# Substitutions in a minibinder for an HTH hxlR-type protein

The target is an HTH hxlR-type domain-containing protein from Eubacteriales.

Target sequence: MKKEPCYLQDFGYERFETIVGMIGGKWKLRIIYMLAFHEVLRYGELKRLLAPITHKMLTNQLKELEKDGLIIRKEYPQVPPKVEYYLSEMGKGLRPVVKAMYEWIEKYDIE

Starting binder: PTILEKYEDVVDQKAALTDEEFENYAKNPDAVQETFKNIGLNIKDKEEAVKLMKASREKGKEEGSEAVVESDLVKDAVEKYAQ

Backbone model:
Amino acid sequence: MKKEPCYLQDFGYERFETIVGMIGGKWKLRIIYMLAFHEVLRYGELKRLLAPITHKMLTNQLKELEKDGLIIRKEYPQVPPKVEYYLSEMGKGLRPVVKAMYEWIEKYDIE
Amino acid sequence: PTILEKYEDVVDQKAALTDEEFENYAKNPDAVQETFKNIGLNIKDKEEAVKLMKASREKGKEEGSEAVVESDLVKDAVEKYAQ
């Protein structure tokens, strides 16, 4: 039988760092989760759901996720102005990745 | 919701705007006055309304919207302008 590929050997550490930059850290997967669960959220709703995240941290994380194409920021030029966030198609494509993370937790009975 | 809860939501909304988006909003003092009126604050002086909204947004960006509504800035405004 063929041995399974080692992703670290086949794709290298640089590709892993790309993954970490796009979805790693304390807040990015949490933001993605909230947008997947709630579909569309305003900034204040995200901030409350992710307390105690600071304004500075949330703003920076959202900018990075948008730059990486994982979320959409939509501004409505009305009075008062409204900004909404939701997952892009690429962002929704992370669902199997998150599912694998849940399967890993279940496999090893992690509490 | 209380005036302070509504104020906190306004600060979160304005902190989420880019500087360009906020300036486009704040260039219209009538829109700024209407924002305050909708949360229960009647600020008839247009320059004071814009000045207060700018100060609230900047403090919210630096310290968070909860800190803004607990501040003397907002407490004084509610005392002076609540309808």

All structures and binding outcomes here are computed predictions, not measurements.

## K14Q + A16M + L17K + E21D

Q: The starting binder has no reliable pose, so its contacts are unknown. How does this mutant of its first two helices and connecting loop compare?

A: It ranks lower. Its placement is also uncertain, leaving no contacts to explain why.

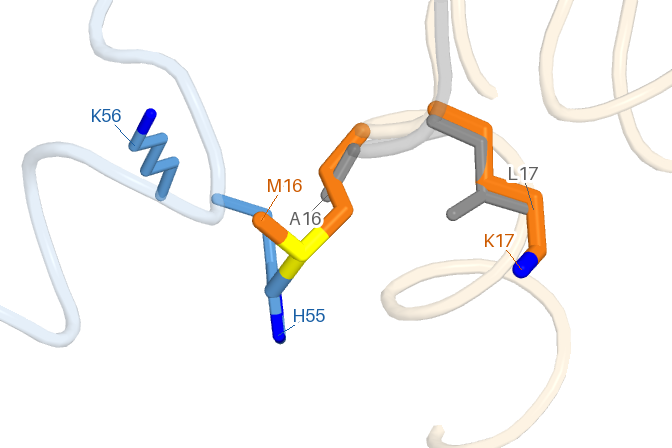
Overlay of A16M and L17K near target H55 and K56, with old side chains gray, new ones orange and target residues blue. Throughout, dashed lines are the polar contacts of just the one model drawn; only those that persist from model to model count as bonds in the text.

## E21W + Y25T

Q: What follows from moving aromatic bulk within the starting binder's helix 2?

A: The mutant underperforms in silico, again without an interpretable pose.

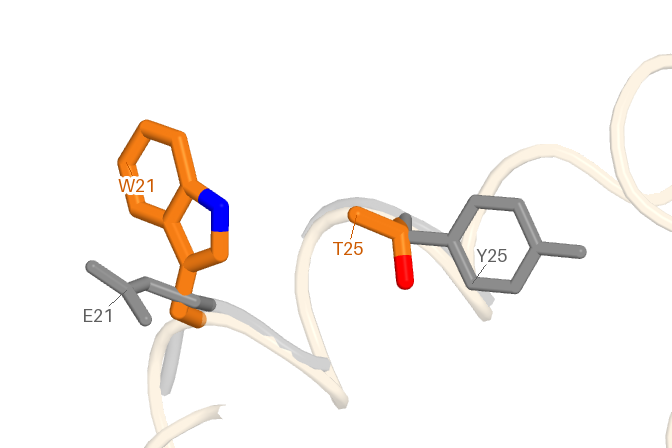
Overlay of E21W and Y25T, with no target residue nearby.

## A15I + E34Q

Q: A15 in helix 1 and E34 in helix 3 have no established contacts. What does this pair do?

A: Predicted affinity is far higher, and this becomes the working design. A pose emerges with I15 against target Y43, while Q34 finds no lasting partner. The larger hydrophobic side chain plausibly anchors helix 1, though neither substitution is tested alone.

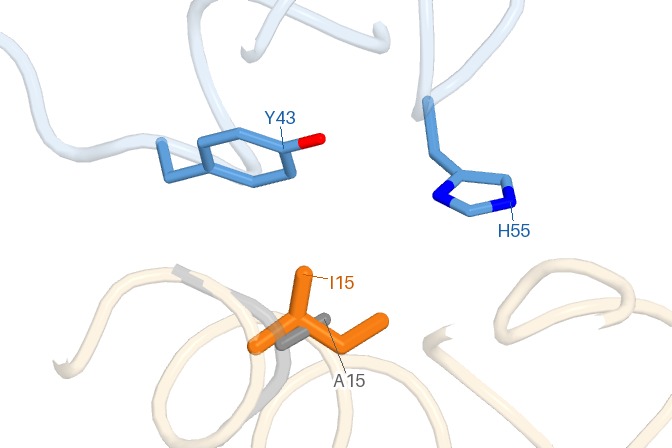
A15I with target Y43 and H55.

## A16L + E21Q + E63W + E66F

Q: A16 meets target Y43 and V83 and has a backbone hydrogen bond to target R73. E21 and E66 form salt bridges with target R73 and K47, respectively; E63 has no partner. How does replacing them fare?

A: The mutant ranks far lower and loses its defined pose. Crowding at position 16 and lost charge pairing are both possible causes.

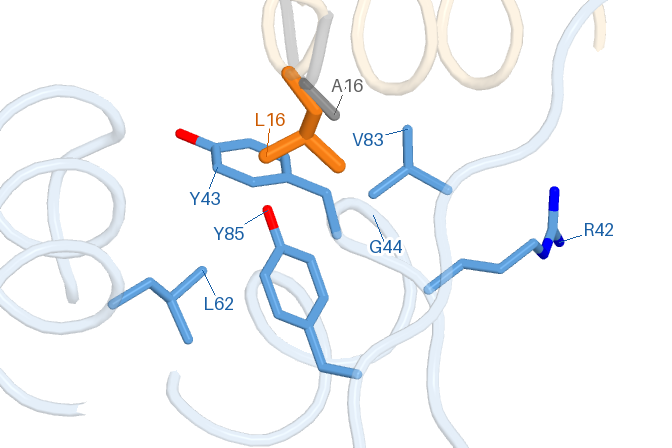
Overlay of A16L with target R42, Y43, G44, L62, V83 and Y85.

## K59M + E79K

Q: Neither K59 in helix 4 nor E79 in helix 6 steadily touches the target. Do their charges matter?

A: Predicted affinity is about unchanged, and the working design stays. The replacements also make no lasting contact.

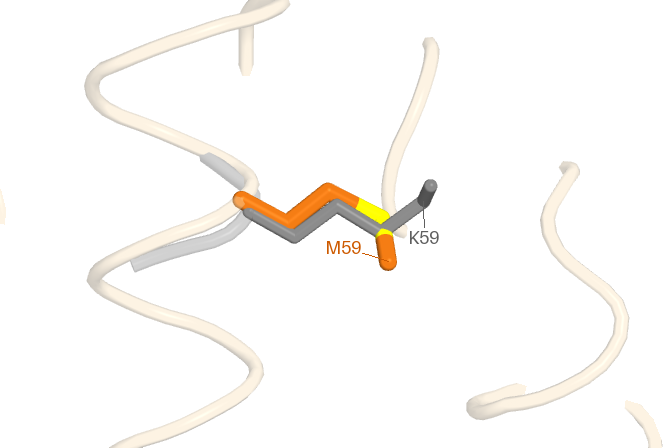
K59M, with no target residue nearby.

## L17D + Y25F

Q: Loop residue L17 rests on target P81, and Y25 on target P80 and P81. What happens here?

A: The pair is expected to hurt greatly, and placement becomes uncertain. Aspartate against a nonpolar proline seems more disruptive than losing tyrosine's hydroxyl.

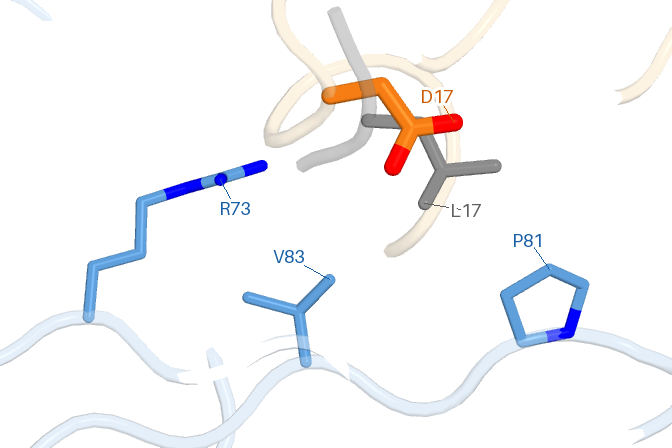
L17D with target R73, P81 and V83.

## E8K + A16P

Q: E8 grazes target K47, while A16 lies against target Y43 and V83. How does this helix 1 mutant rank?

A: Far lower. P16 keeps alanine's contacts, but the binder shifts: I15 leaves target Y43 for P81, and D12 loses target G44 and K47. Proline may distort the helix, and K8, now out of contact, may be repelled by target K47.

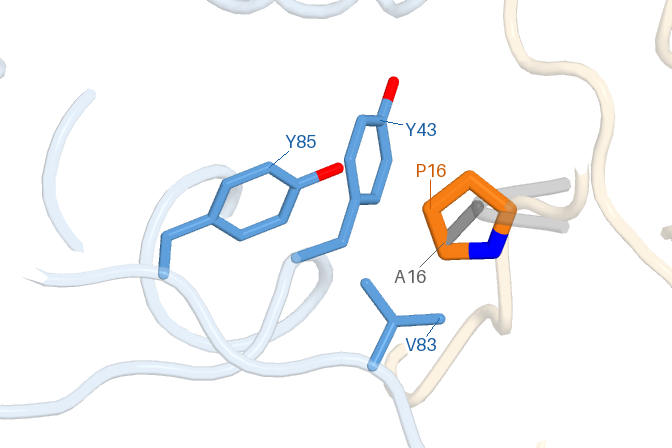
A16P with target Y43, V83 and Y85.

## Y25M + K61L

Q: Y25 covers target P80 and P81, and K61 has a backbone hydrogen bond to target H55. What do these hydrophobic replacements do?

A: The mutant ranks about level and is not kept. M25 retains target P81, L61 brushes target K56, and binder E62 gains a salt bridge to that lysine, perhaps offsetting the losses.

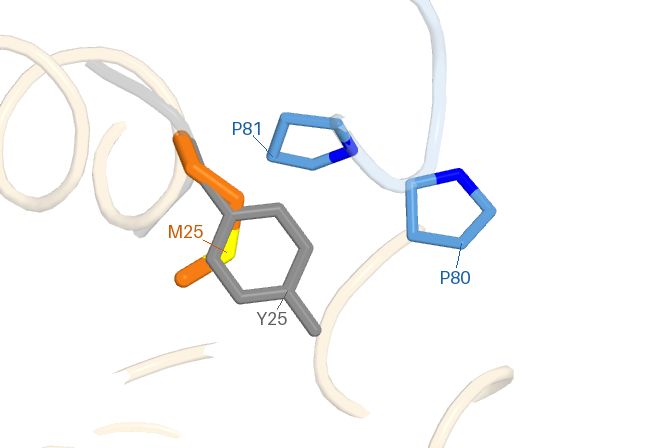
Y25M with target P80 and P81.

## K14F + I15M + E21K + V69S

Q: K14 skims target P80 and P81, I15 meets target Y43, E21 pairs with target R73, and V69 has no partner. What is the combined effect?

A: Predicted affinity is much lower. F14 packs against target P80 and M15 keeps Y43, but K21 disengages, and binder D12 and S65 lose target K47. Charge reversal beside target R73 is a likely contributor.

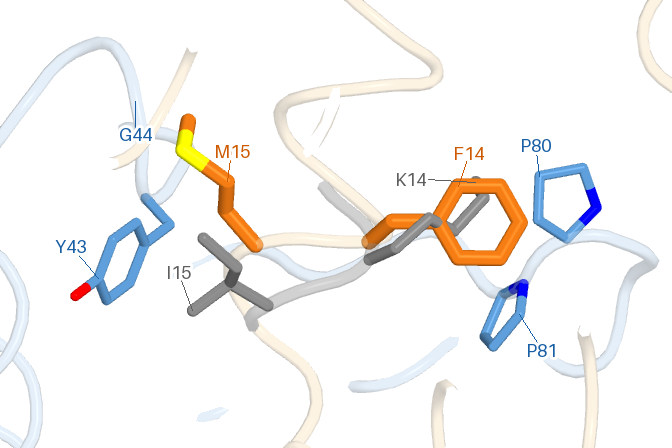
I15M and K14F with target Y43, G44, P80 and P81.

## Q13D + A31M

Q: Q13 only brushes target R42, and A31 in helix 3 only brushes target V79. How does this mutant compare?

A: It outperforms in silico and becomes the working design. D13 forms a salt bridge with target R42, and M31 packs against V79; either could help.

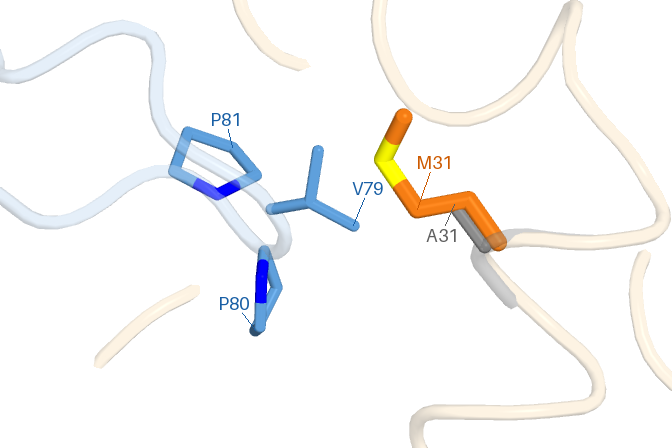
A31M with target V79, P80 and P81.

## M31A + E66D

Q: M31 lies against target V79, and E66 in helix 5 pairs with target K47. What does shortening both do?

A: It is predicted to boost binding, and both substitutions carry forward. Each contact becomes marginal and binder D9 loses target R42, although Y25 gains target P80. The contacts do not readily explain the gain, but methionine at 31 appears dispensable.

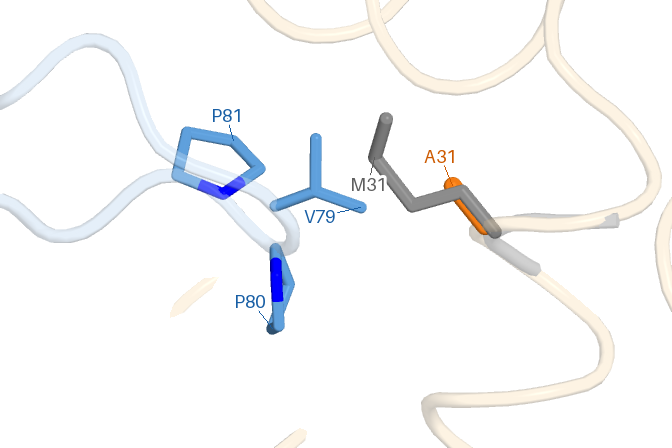
M31A with target V79, P80 and P81.

## E21Y + G64T

Q: E21 pairs with target R73 but also lies against the like-charged target E75. Loop residue G64 has a backbone hydrogen bond to target H55. How does changing both fare?

A: The mutant ranks far lower, with no dependable pose. Tyrosine cannot form the salt bridge, and threonine may strain the loop.

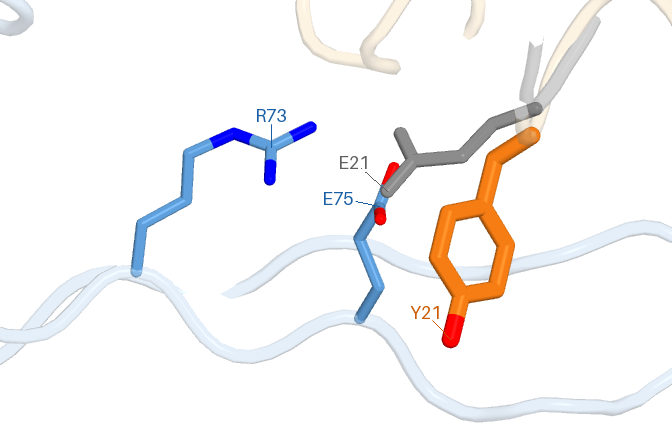
E21Y with target R73 and E75.

## A16M + E21K

Q: A16 sits against target Y43 and V83, and E21 between target R73 and E75. What do longer side chains do here?

A: They are predicted to diminish binding sharply, and the pose is unresolved. Methionine may not fit, and any attraction of lysine to target E75 apparently fails to compensate.

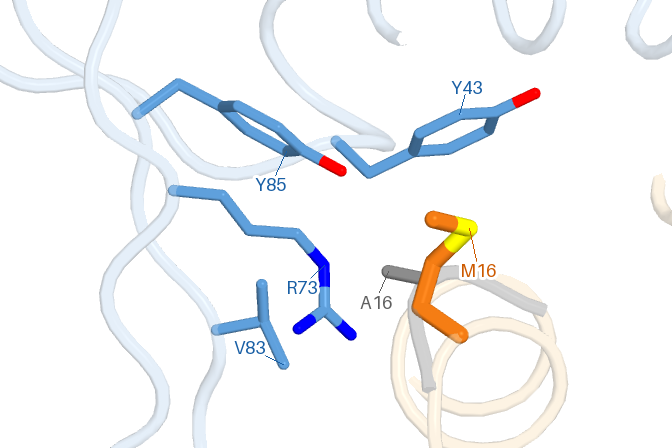
A16M with target Y43, R73, V83 and Y85.

## E21R + G60L

Q: E21 pairs with target R73, and G60 in helix 4 grazes target H55. What is predicted for this mutant?

A: Much lower affinity, without a clear pose. Arginine probably repels target R73, though leucine could also crowd H55.

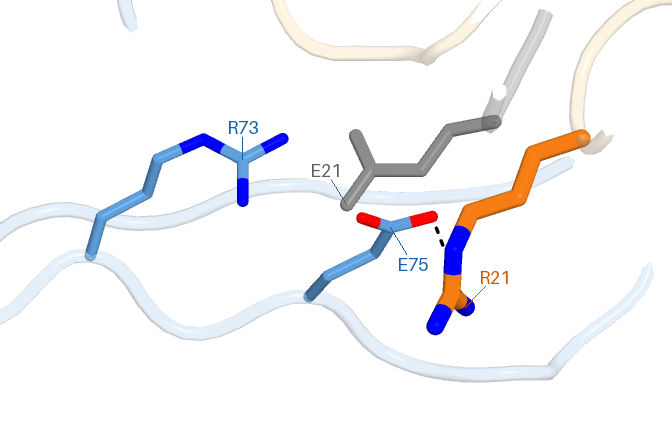
E21R with target R73 and E75.

## D13I + K14L + K61R + E79K

Q: D13 pairs with target R42, K14 skims target P80 and P81, K61 has its backbone bond to target H55, and E79 has no partner. How does this set rank?

A: Higher, making it the working design. I13 trades the salt bridge for packing against target P80 and P81, R61 keeps the bond, and L14 and K79 make no lasting contact. Binder A31 and T35 settle onto target V79 and P80, respectively, while Y25 leaves P80. Better coverage of this nonpolar loop may explain the gain.

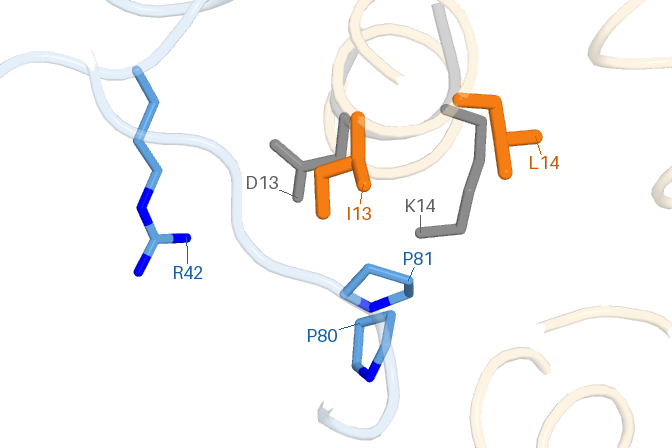
D13I and K14L with target R42, P80 and P81.

## G64K + S65I

Q: G64 has a backbone hydrogen bond to target H55, and S65 hydrogen-bonds to target K47. What does enlarging both do?

A: It is expected to hurt. Both lose their contacts, and binder D12 leaves target Y43. The turn into helix 5 may need small residues.

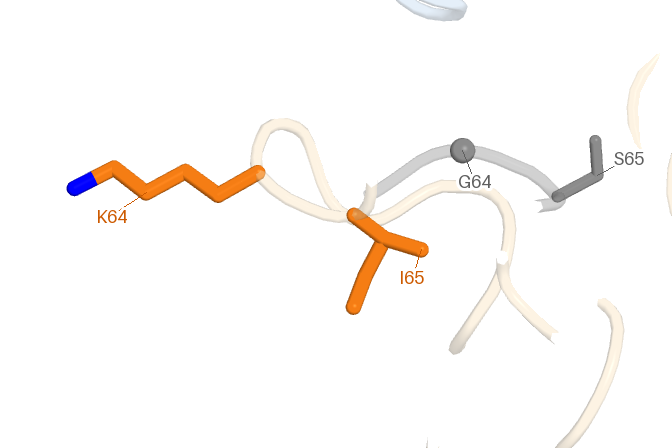
Overlay of S65I and G64K, with no target residue nearby.

## K51E + S65A

Q: K51 in helix 4 has no target partner, while S65 bonds to target K47. How does this pair fare?

A: Predicted affinity is similar, and the working design stays. E51 remains out of contact, A65 grazes target K47, and binder G60 gains a backbone bond to target H55. Serine's hydroxyl seems optional.

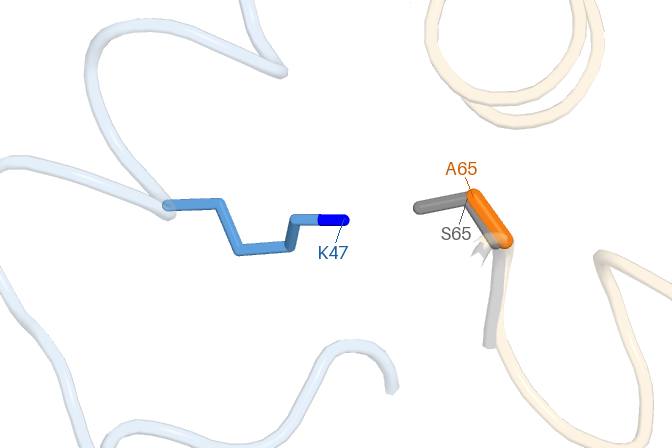
S65A with target K47.

## T18E + E21K

Q: Loop residue T18 brushes target R73, the salt-bridge partner of E21. What if the acid moves to 18 and lysine takes 21?

A: The mutant underperforms badly in silico and has no reliable pose. An acid at 18 apparently cannot rescue the charge reversal.

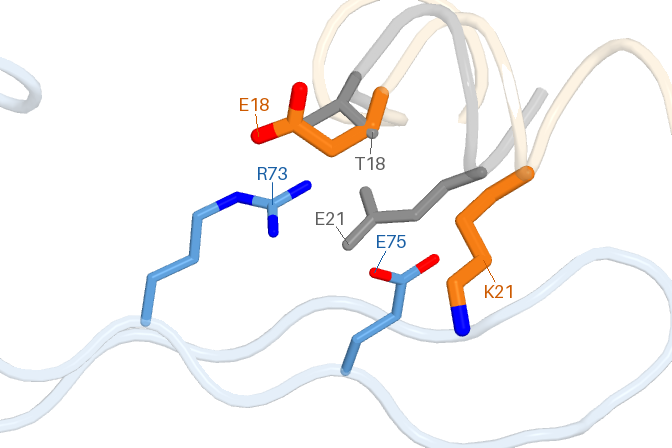
E21K and T18E with target R73 and E75.

## R61K + E63G

Q: R61 has a backbone bond to target H55, which E63 touches lightly. Do these helix 4 side chains matter?

A: The mutant ranks about the same and is not kept. Both contacts persist, suggesting little dependence on these particular side chains.

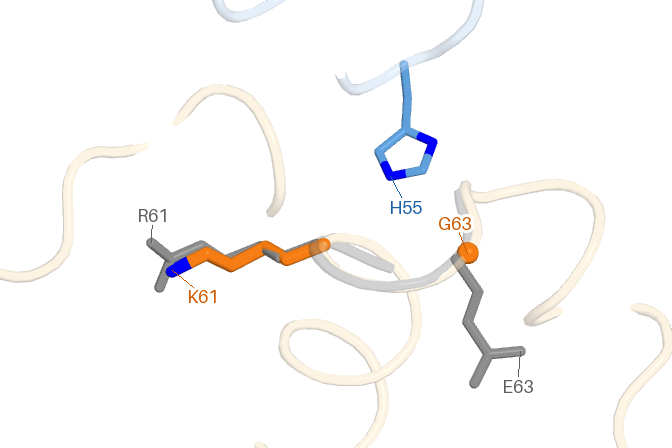
R61K and E63G with target H55.

## What the predictions favor

The best design ranks far higher than the start and has a confidently predicted interface. It carries Q13I + K14L + A15I + E34Q + K61R + E66D + E79K.

Final binder: PTILEKYEDVVDILIALTDEEFENYAKNPDAVQQTFKNIGLNIKDKEEAVKLMKASREKGREEGSDAVVESDLVKDAVKKYAQ

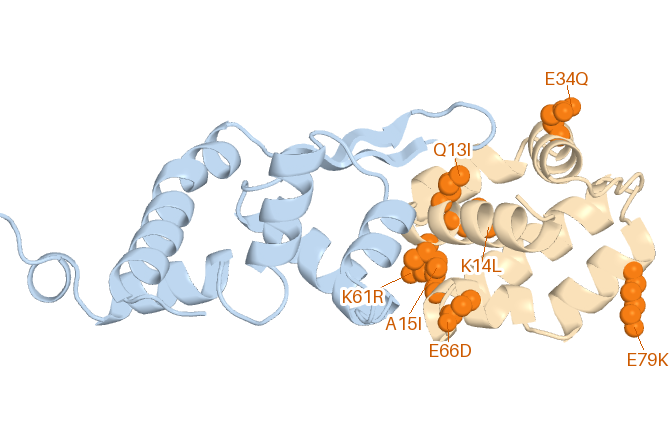
The final complex, with the target pale blue, the binder pale orange and side chains differing from the start as orange spheres.

Substitutions always come in groups here, so individual preferences are inferences. The predictions favor a hydrophobic core: I15 against target Y43, and a small alanine at 16 against target Y43 and V83. Binder I13, L17, Y25, A31 and T35 cover the target's V79–P81 loop, which suits largely nonpolar side chains.

Acids suit the surrounding basic residues: binder E8 and D12 pair with target K47, D9 with target R48, and E21 with target R73. Every mutant replacing E21 ranks lower, despite the neighboring target E75. Binder positions 61 and 64 hold target H55 through backbone bonds, with glycine favored at 64, lysine or arginine at 61, and serine or alanine at 65.

The predictions argue against bulk or proline at 16, charge at 17, loss of glutamate at 21, and large side chains in the 64–65 turn.